User: What is the target, and where does the antibody sit on it?

Advisor: It is a KEOPS complex subunit, or possibly one domain of it, from unclassified Candidatus Altiarchaeales. The site is mostly a helical face, with an adjoining loop and strand.

User: Here is the target: MKYRAILKTTSHDAESVAKALSVDNVQLDDLRIETRMEGDFIETTVEAENAHTFLNTLDDIIYCQMVAERAVNGGKGK
And here is the starting antibody Fv: VH: EVQLVESGGGLVQPGGSLRLSCAASGFTDGDYWLHWVRQAPGKGLEWVGLILLRIGMAIYDPKFQDRATISADNSKNTAYLQMNSLRAEDTAVYYCARENRDYETYWGQGTLVTVSS VL: DIQMTQSPSSLSASVGDRVTITCRASRDIDGGLNWYQQKPGKAPKVLIYYADNLYEGVPSRFSGSGSGTDYTLTISSLQPEDFATYYCLQDYAFPYTFGQGTKVEIK

Structure prediction before any mutation:
């Protein structure tokens, strides 16, 4: 794979968010996504063959984390 | 109504520095990345780099990497290009362009930087 | 870096002519090629993305084709508003690179 990034993010509920993101894990010839929990961090590895797919995938992961965080927080005190 | 407006161009001495701004308005969803592209007078287009606005990660053409910094302030919906060690060949119109995953693309009007003694 | 070689550098044509502009990449870019139109004093405007997809609002006389290293922009019947400079751009690999441009002039 030509392009590789590791996104390290935090969450007040990293376990729930990492499980939500892991639904999108994939291993293809031109794209690999793997999400795991590492202590208090969520670690997502992205590998892609081309630049445009790489940018799209990085943005999608962060967007999906934002959605997962809202879902987890939506149950609080309402 | 989507709009991008560049500013911060002008006359700069060789060896000087410049900070360009790209102010965005009318964008409603998660924005993907913002490019800086320049065009010297009478010449073609040249890609400088981009920033992934949601992440804050920048990627550069290597020939600019030592003297250019692309950043963003999402609270102001504004991206920046800082350039140092300016030379006469850096004279150009500098454009910002915003692109999403579906190739939807918006360009600013450009801001002229002139590097001259 | 992927070099984009655009040809011709300029051409003269009449209204109604069929115009063809080519772009060759120094290596396979797998359709990661876009076409832009630029008029003097204006920002570039996208015409075609991902080799052959017409951008919304662009007239159907514009079309893109090609694969691998060889790509073509076609204007089926040139109109007065089409006199401009055209650029290809590859977004398959960093850094992104433009072709040198093709100036289309009235004959």
């Amino acid at each position: 794979m030509k392009y590789r990034a590791i996104l390290k993010t935090t969450s007040h509920d990293a376990e729930s968010v990492a499980k939500a993101l892991s639904v999108d894990n994939v291993q293809l010839d031109d794209l690999r996504i793997e999400t795991r929990m590492e202590g208090d961090f969520i670690e997502t590895t992205v590998e892609a063959e081309n630049a445009h797919t790489f940018l799209n995938t990085l943005d999608d992961i962060i967007y999906c984390q934002m959605v997962a965080e809202r879902a987890v927080n939506g149950g609080k005190g309402k | 109504e989507v709009q991008l407006v560049e500013s911060g161009g002008g006359l700069v001495q060789p060896g000087g520095s410049l900070r360009l701004s790209c102010a965005a308005s009318g964008f409603t969803d998660g924005d993907y990345w913002l490019h800086w592209v320049r065009q010297a007078p009478g010449k073609g287009l040249e890609w400088v780099g981009l920033i992934l606005l949601r992440i804050g990660m920048a990627i550069y053409d290597p020939k600019f990497q030592d003297r250019a910094t692309i950043s963003a302030d999402n609270s102001k919906n504004t991206a920046y290009l800082q350039m140092n060690s300016l030379r006469a060949e850096d004279t150009a119109v500098y454009y910002c362009a915003r692109e999403n995953r579906d190739y939807e693309t918006y360009w600013g009007q450009g801001t002229l930087v002139t590097v001259s003694s | 870096d992927i070099q984009m070689t655009q040809s011709p550098s300029s051409l003269s044509a009449s209204v109604g002519d069929r115009v063809t502009i080519t772009c060759r990449a120094s290596r396979d870019i797998d359709g990661g090629l876009n076409w832009y139109q630029q008029k003097p004093g204006k920002a570039p405007k996208v015409l075609i993305y991902y080799a052959d997809n017409l951008y919304e609002g662009v007239p159907s006389r514009f079309s893109g084709s090609g694969s691998g290293t060889d790509y073509t922009l076609t204007i089926s019947s040139l109109q007065p508003e089409d006199f401009a400079t055209y650029y290809c751009l590859q977004d398959y690999a960093f850094p992104y690179t433009f072709g040198q441009g093709t100036k289309v002039e009235i004959k």
How do they meet?

Advisor: The structures and binding effects are all model predictions, so experiments might show otherwise. Numbering runs sequentially along each chain. Heavy-chain loops cover the target's helix from H52 to M66, including hydrophobic L55, L58 and I62 and acidic D59. Light-chain CDR3 meets target Y3, N50, A51 and L55.

User: What happens with heavy-chain Y32S+M57V+I59F and light-chain Y92L?

Advisor: This design is a predicted loss. Heavy-chain F59 gains packing against target F54 and L55, but S32 only grazes target D59, V57 loses a faint touch on L58, and R54 leaves M66. Light-chain L92 keeps the tyrosine's contacts with target N50 and A51. The new packing may not repay what is lost, and the start remains the running best.

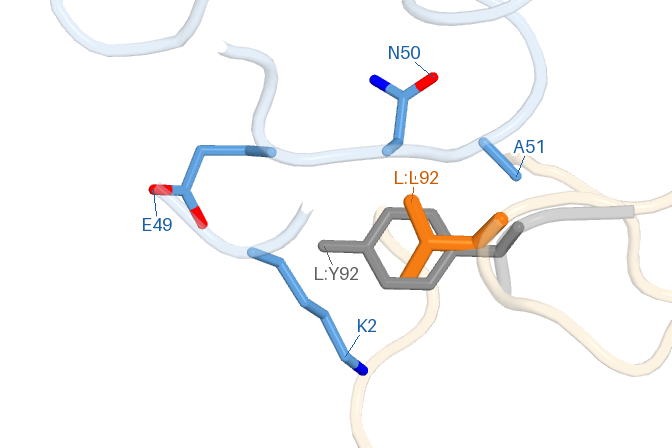
Light-chain Y92L near target K2, E49, N50 and A51, with the old side chain gray, the new one orange and target residues blue. Only one of the repeated predictions is pictured each time, with dashes for its possible hydrogen bonds; the discussion ignores those that don't recur across predictions.

User: And heavy-chain L52I with light-chain R27W+D91N+Y92S?

Advisor: The prediction is a loss. Light-chain W27 removes a positive charge near target K2 but makes no lasting contact, while S92 trades packing on target N50 for a hydrogen bond. Heavy-chain I52 and light-chain N91 keep their predecessors' contacts. Losing the aromatic ring may matter, though four replacements obscure the cause.

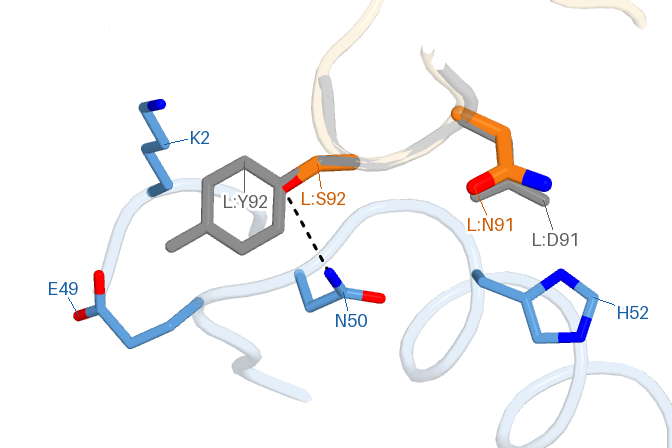
Light-chain Y92S+D91N beside target K2, E49, N50 and H52.

User: How does heavy-chain I55L+R101G fare?

Advisor: It brings a predicted gain and becomes the running best, so both replacements carry forward. In CDR2, leucine packs against target L58 and I62 as isoleucine does. In CDR3, glycine gives up arginine's salt bridge to target D60 and only brushes H52 and N56. Heavy-chain R54 also leaves target M66. These contacts don't explain the gain, though a better leucine fit or a less crowded loop might.

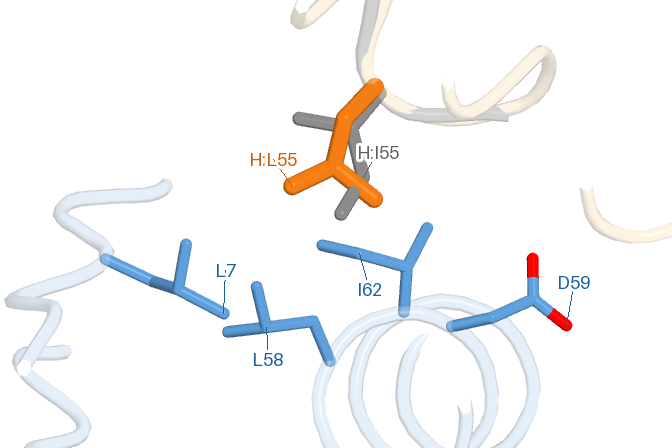
Heavy-chain I55L among target L7, L58, D59 and I62.

User: What about heavy-chain W33S+R54I+Y103L with light-chain A93F?

Advisor: A loss is predicted. Heavy-chain S33 gives up tryptophan's packing on target H52, L55 and N56, and L103 loses hold of H52. Heavy-chain I54 forfeits the salt bridge to target D59 and scarcely reaches I62. Light-chain F93 adds packing on target K2, probably too little to offset so much lost helix coverage.

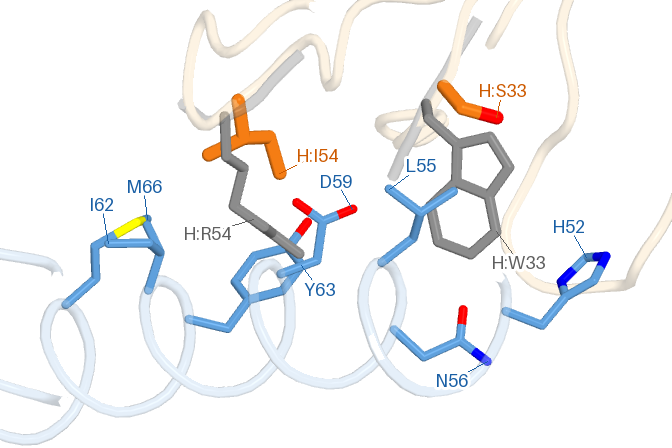
Heavy-chain R54I+W33S facing target H52, L55, N56, D59, I62, Y63 and M66.

User: What does heavy-chain L50F with light-chain Y96G do?

Advisor: It causes a large predicted loss, with no reliable placement of the antibody. In the running best, heavy-chain L50 rests against target L55, and light-chain Y96 lightly touches A51, H52 and L55. Phenylalanine could crowd this spot, while glycine could remove support for the neighboring loops.

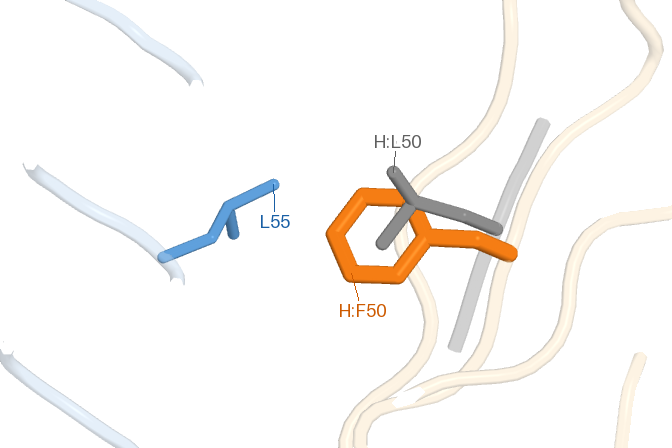
Heavy-chain L50F next to target L55.

User: And heavy-chain Y32F with light-chain F94Y?

Advisor: The predicted loss is large, and the binding arrangement becomes uncertain. Heavy-chain Y32 only skims target D59 in the running best, whereas light-chain F94 nestles against Y3, A51 and L55 and hydrogen-bonds to Y3 through backbone. An added hydroxyl may suit that largely nonpolar patch poorly, although the pair is not separated.

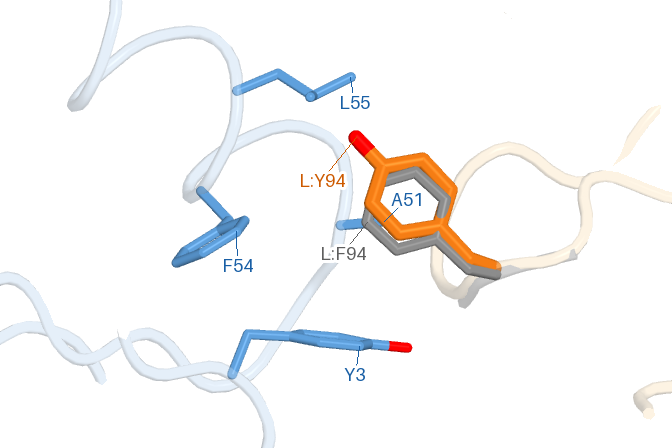
Light-chain F94Y, overlaid on the earlier pose, with target Y3, A51, F54 and L55.

User: What comes of heavy-chain Y32T+L50K?

Advisor: This gives a large predicted loss, with no dependable complex to inspect. Threonine replaces a marginal contact with target D59, while lysine puts a charge where leucine meets target L55. Burying that charge against a hydrophobic side chain is a plausible cost.

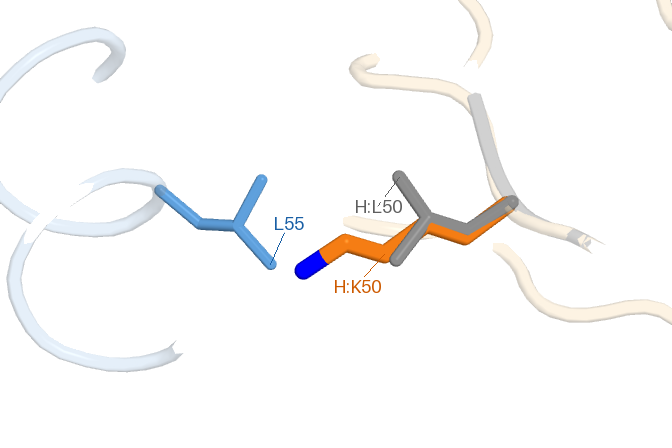
Heavy-chain L50K, overlaid on the earlier pose, beside target L55.

User: How about heavy-chain L50W+L52P?

Advisor: Here too the predicted loss is large and the pose unresolved. The two leucines together cover target L55 and L58. Tryptophan is much bulkier, and proline restricts the backbone, so either could disturb how CDR2 lies against the helix.

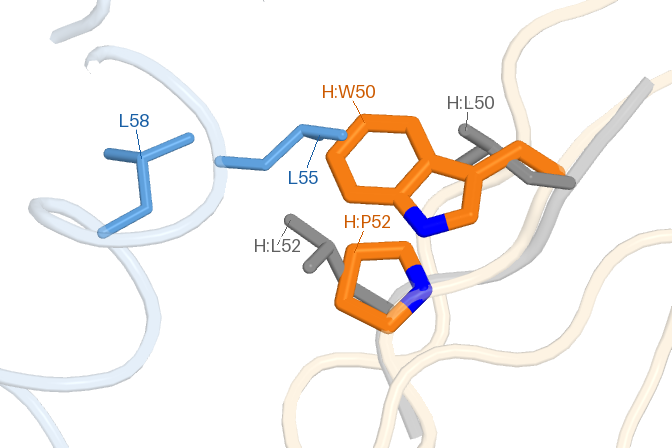
Heavy-chain L52P+L50W, overlaid on the earlier pose, with target L55 and L58.

User: What follows from heavy-chain Y103T with light-chain A93E?

Advisor: The result is a predicted loss. Light-chain E93 forms a salt bridge with target K2, which alanine hardly touches, and light-chain R27 no longer sits near that like charge. Heavy-chain D102 gains a hydrogen bond to target H52, but T103 loses tyrosine's packing there. The ring may be worth more than these polar additions.

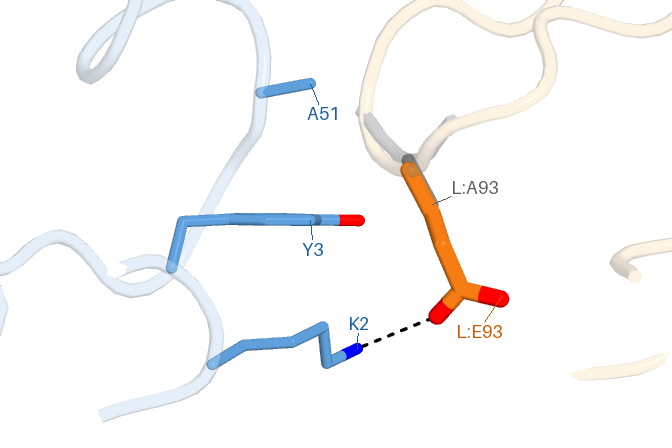
Light-chain A93E near target K2, Y3 and A51.

User: And heavy-chain Y103P with light-chain F94Y?

Advisor: That pair yields a large predicted loss, leaving the antibody's position in doubt. Proline removes the ring that meets target H52, and tyrosine adds a hydroxyl near target Y3, A51 and L55. Both designs with light-chain F94Y fare badly, which casts suspicion on it without isolating it.

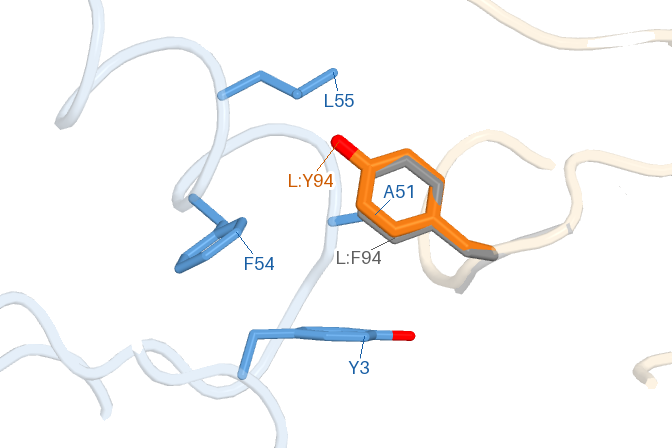
Light-chain F94Y, superimposed on the earlier pose, against target Y3, A51, F54 and L55.

User: What happens with heavy-chain W33N+R54M?

Advisor: Predicted binding is about unchanged, and the running best stays. Asparagine swaps tryptophan's broad packing for a hydrogen bond to target N56. Methionine loses target D59 and Y63 but packs on I62 and M66. Heavy-chain L55 also reaches target L7 and heavy-chain E99 hydrogen-bonds to H52, although heavy-chain D31 comes near the like-charged target D60. Unlike serine and isoleucine earlier, these residues keep a grip on the helix, which may explain the tolerance.

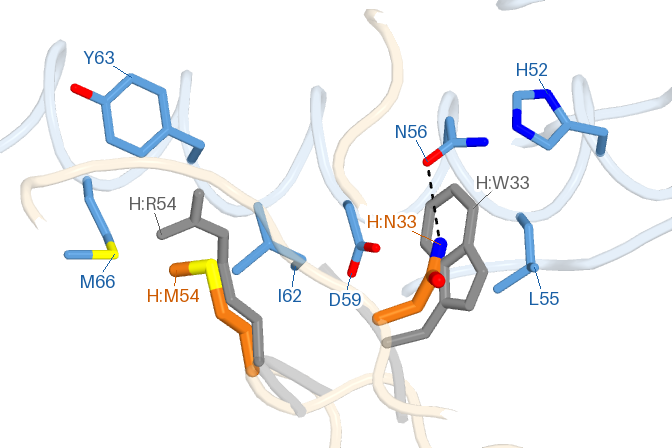
Heavy-chain R54M+W33N along target H52, L55, N56, D59, I62, Y63 and M66.

User: How does heavy-chain L55M with light-chain Y92L compare?

Advisor: It comes out as a predicted loss. Methionine still covers target L58 and I62, and leucine retains the N50 packing and backbone hydrogen bond to A51. Heavy-chain R54 regains target M66, while light-chain D91 loses a backbone hydrogen bond to H52. Such similar contacts leave the cause unclear.

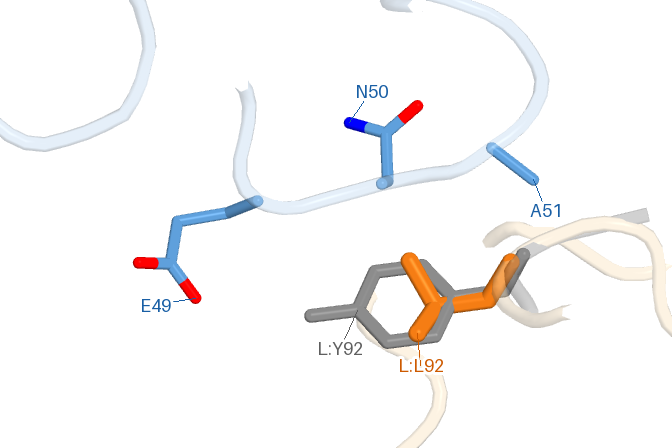
Light-chain Y92L beside target E49, N50 and A51.

User: What about heavy-chain Y32F+R54L with light-chain A93R+F94W?

Advisor: A large loss is predicted, with no trustworthy pose. Heavy-chain F32 alters a light contact with target D59, and L54 cannot form arginine's salt bridge to it. Light-chain R93 would bring positive charge toward target K2, and W94 may be too large for the patch around Y3. Several of these could contribute.

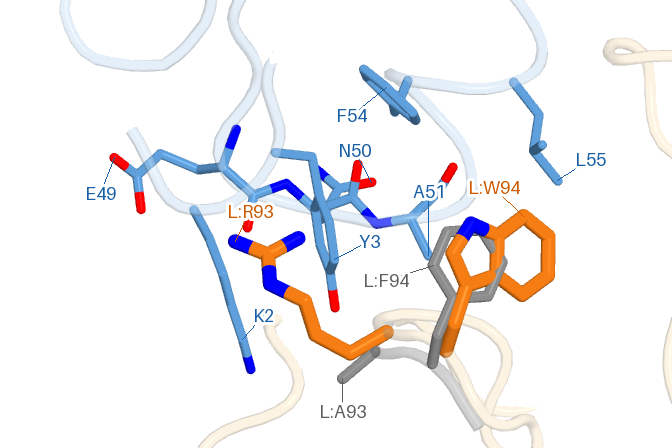
Light-chain F94W+A93R, overlaid on the earlier pose, with target K2, Y3, E49, N50, A51, F54 and L55.

User: And heavy-chain L52F+Y103G with light-chain Y92F+F94G?

Advisor: This design shows a large predicted loss and no settled binding mode. The glycines remove rings that cover target H52 and the Y3, A51 and L55 patch. Heavy-chain F52 adds bulk by target L55 and L58, and light-chain F92 drops a hydroxyl from the residue meeting N50. Losing two packing rings at once is a likely burden.

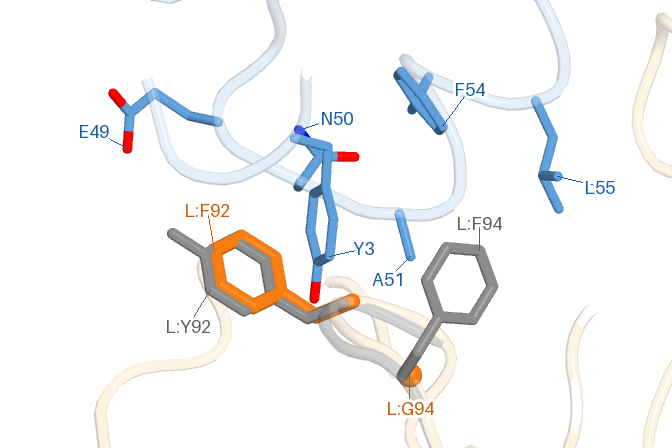
Light-chain F94G+Y92F, overlaid on the earlier pose, with target Y3, E49, N50, A51, F54 and L55.

User: What does heavy-chain D29F+G30I+E99T+G101K do?

Advisor: It produces a predicted gain and becomes the running best. Heavy-chain K101 packs on target N56 and makes a backbone hydrogen bond with H52, both barely reached by glycine. Heavy-chain F29, I30 and T99 have no lasting target contact, but removing two acidic residues may suit a helix carrying D59 and D60.

Nearby, heavy-chain W33 gains a hydrogen bond to target D59, M57 packs on target L58, and L52 shifts from target L55 to D59. Light-chain D91 loses its backbone bond to target H52. No single replacement can take the credit.

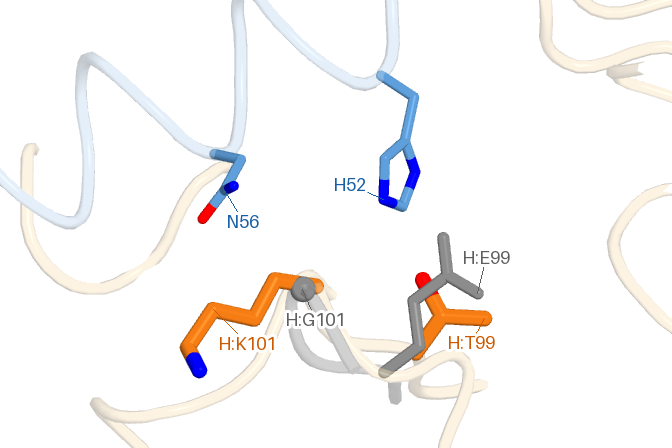
Heavy-chain G101K+E99T near target H52 and N56.

User: Which design is best overall?

Advisor: This one, with a confidently modelled interface and a large predicted gain over the start. Its net replacements are heavy-chain D29F+G30I+I55L+E99T+R101K: VH: EVQLVESGGGLVQPGGSLRLSCAASGFTFIDYWLHWVRQAPGKGLEWVGLILLRLGMAIYDPKFQDRATISADNSKNTAYLQMNSLRAEDTAVYYCARTNKDYETYWGQGTLVTVSS VL: DIQMTQSPSSLSASVGDRVTITCRASRDIDGGLNWYQQKPGKAPKVLIYYADNLYEGVPSRFSGSGSGTDYTLTISSLQPEDFATYYCLQDYAFPYTFGQGTKVEIK

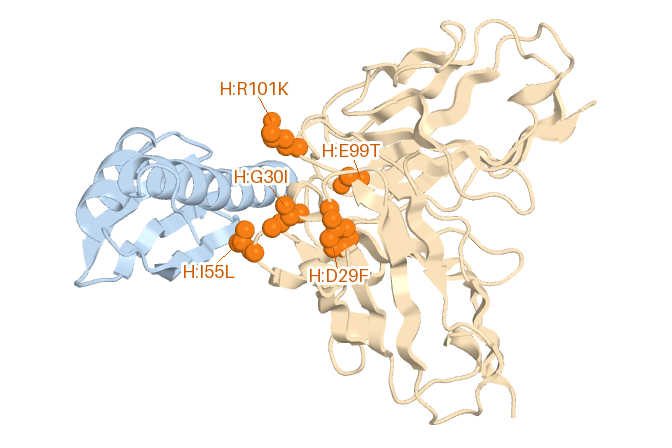
The whole final complex, with the target pale blue, the binder pale orange and side chains that differ from the start as orange spheres.

User: So what does this target want from a binder?

Advisor: The predictions favor moderately sized hydrophobic side chains along the helix, with leucines at heavy-chain 50, 52 and 55 covering target L55, L58 and I62. They also favor rings at its end: light-chain F94 against target Y3, A51 and L55, light-chain Y92 against N50, and heavy-chain Y103 against H52.

Around target N56 and D59, the best design uses heavy-chain W33, R54 and K101, with fewer acidic residues in its loops. There is some freedom here, since the asparagine and methionine pair at 33 and 54 holds level, and the salt bridge to target D60 is dispensable.

The predictions argue against bulk or charge at heavy-chain 50, replacing light-chain F94, and giving up heavy-chain Y103 for contacts with target K2. Every design combines replacements, so these preferences for single positions remain inferences.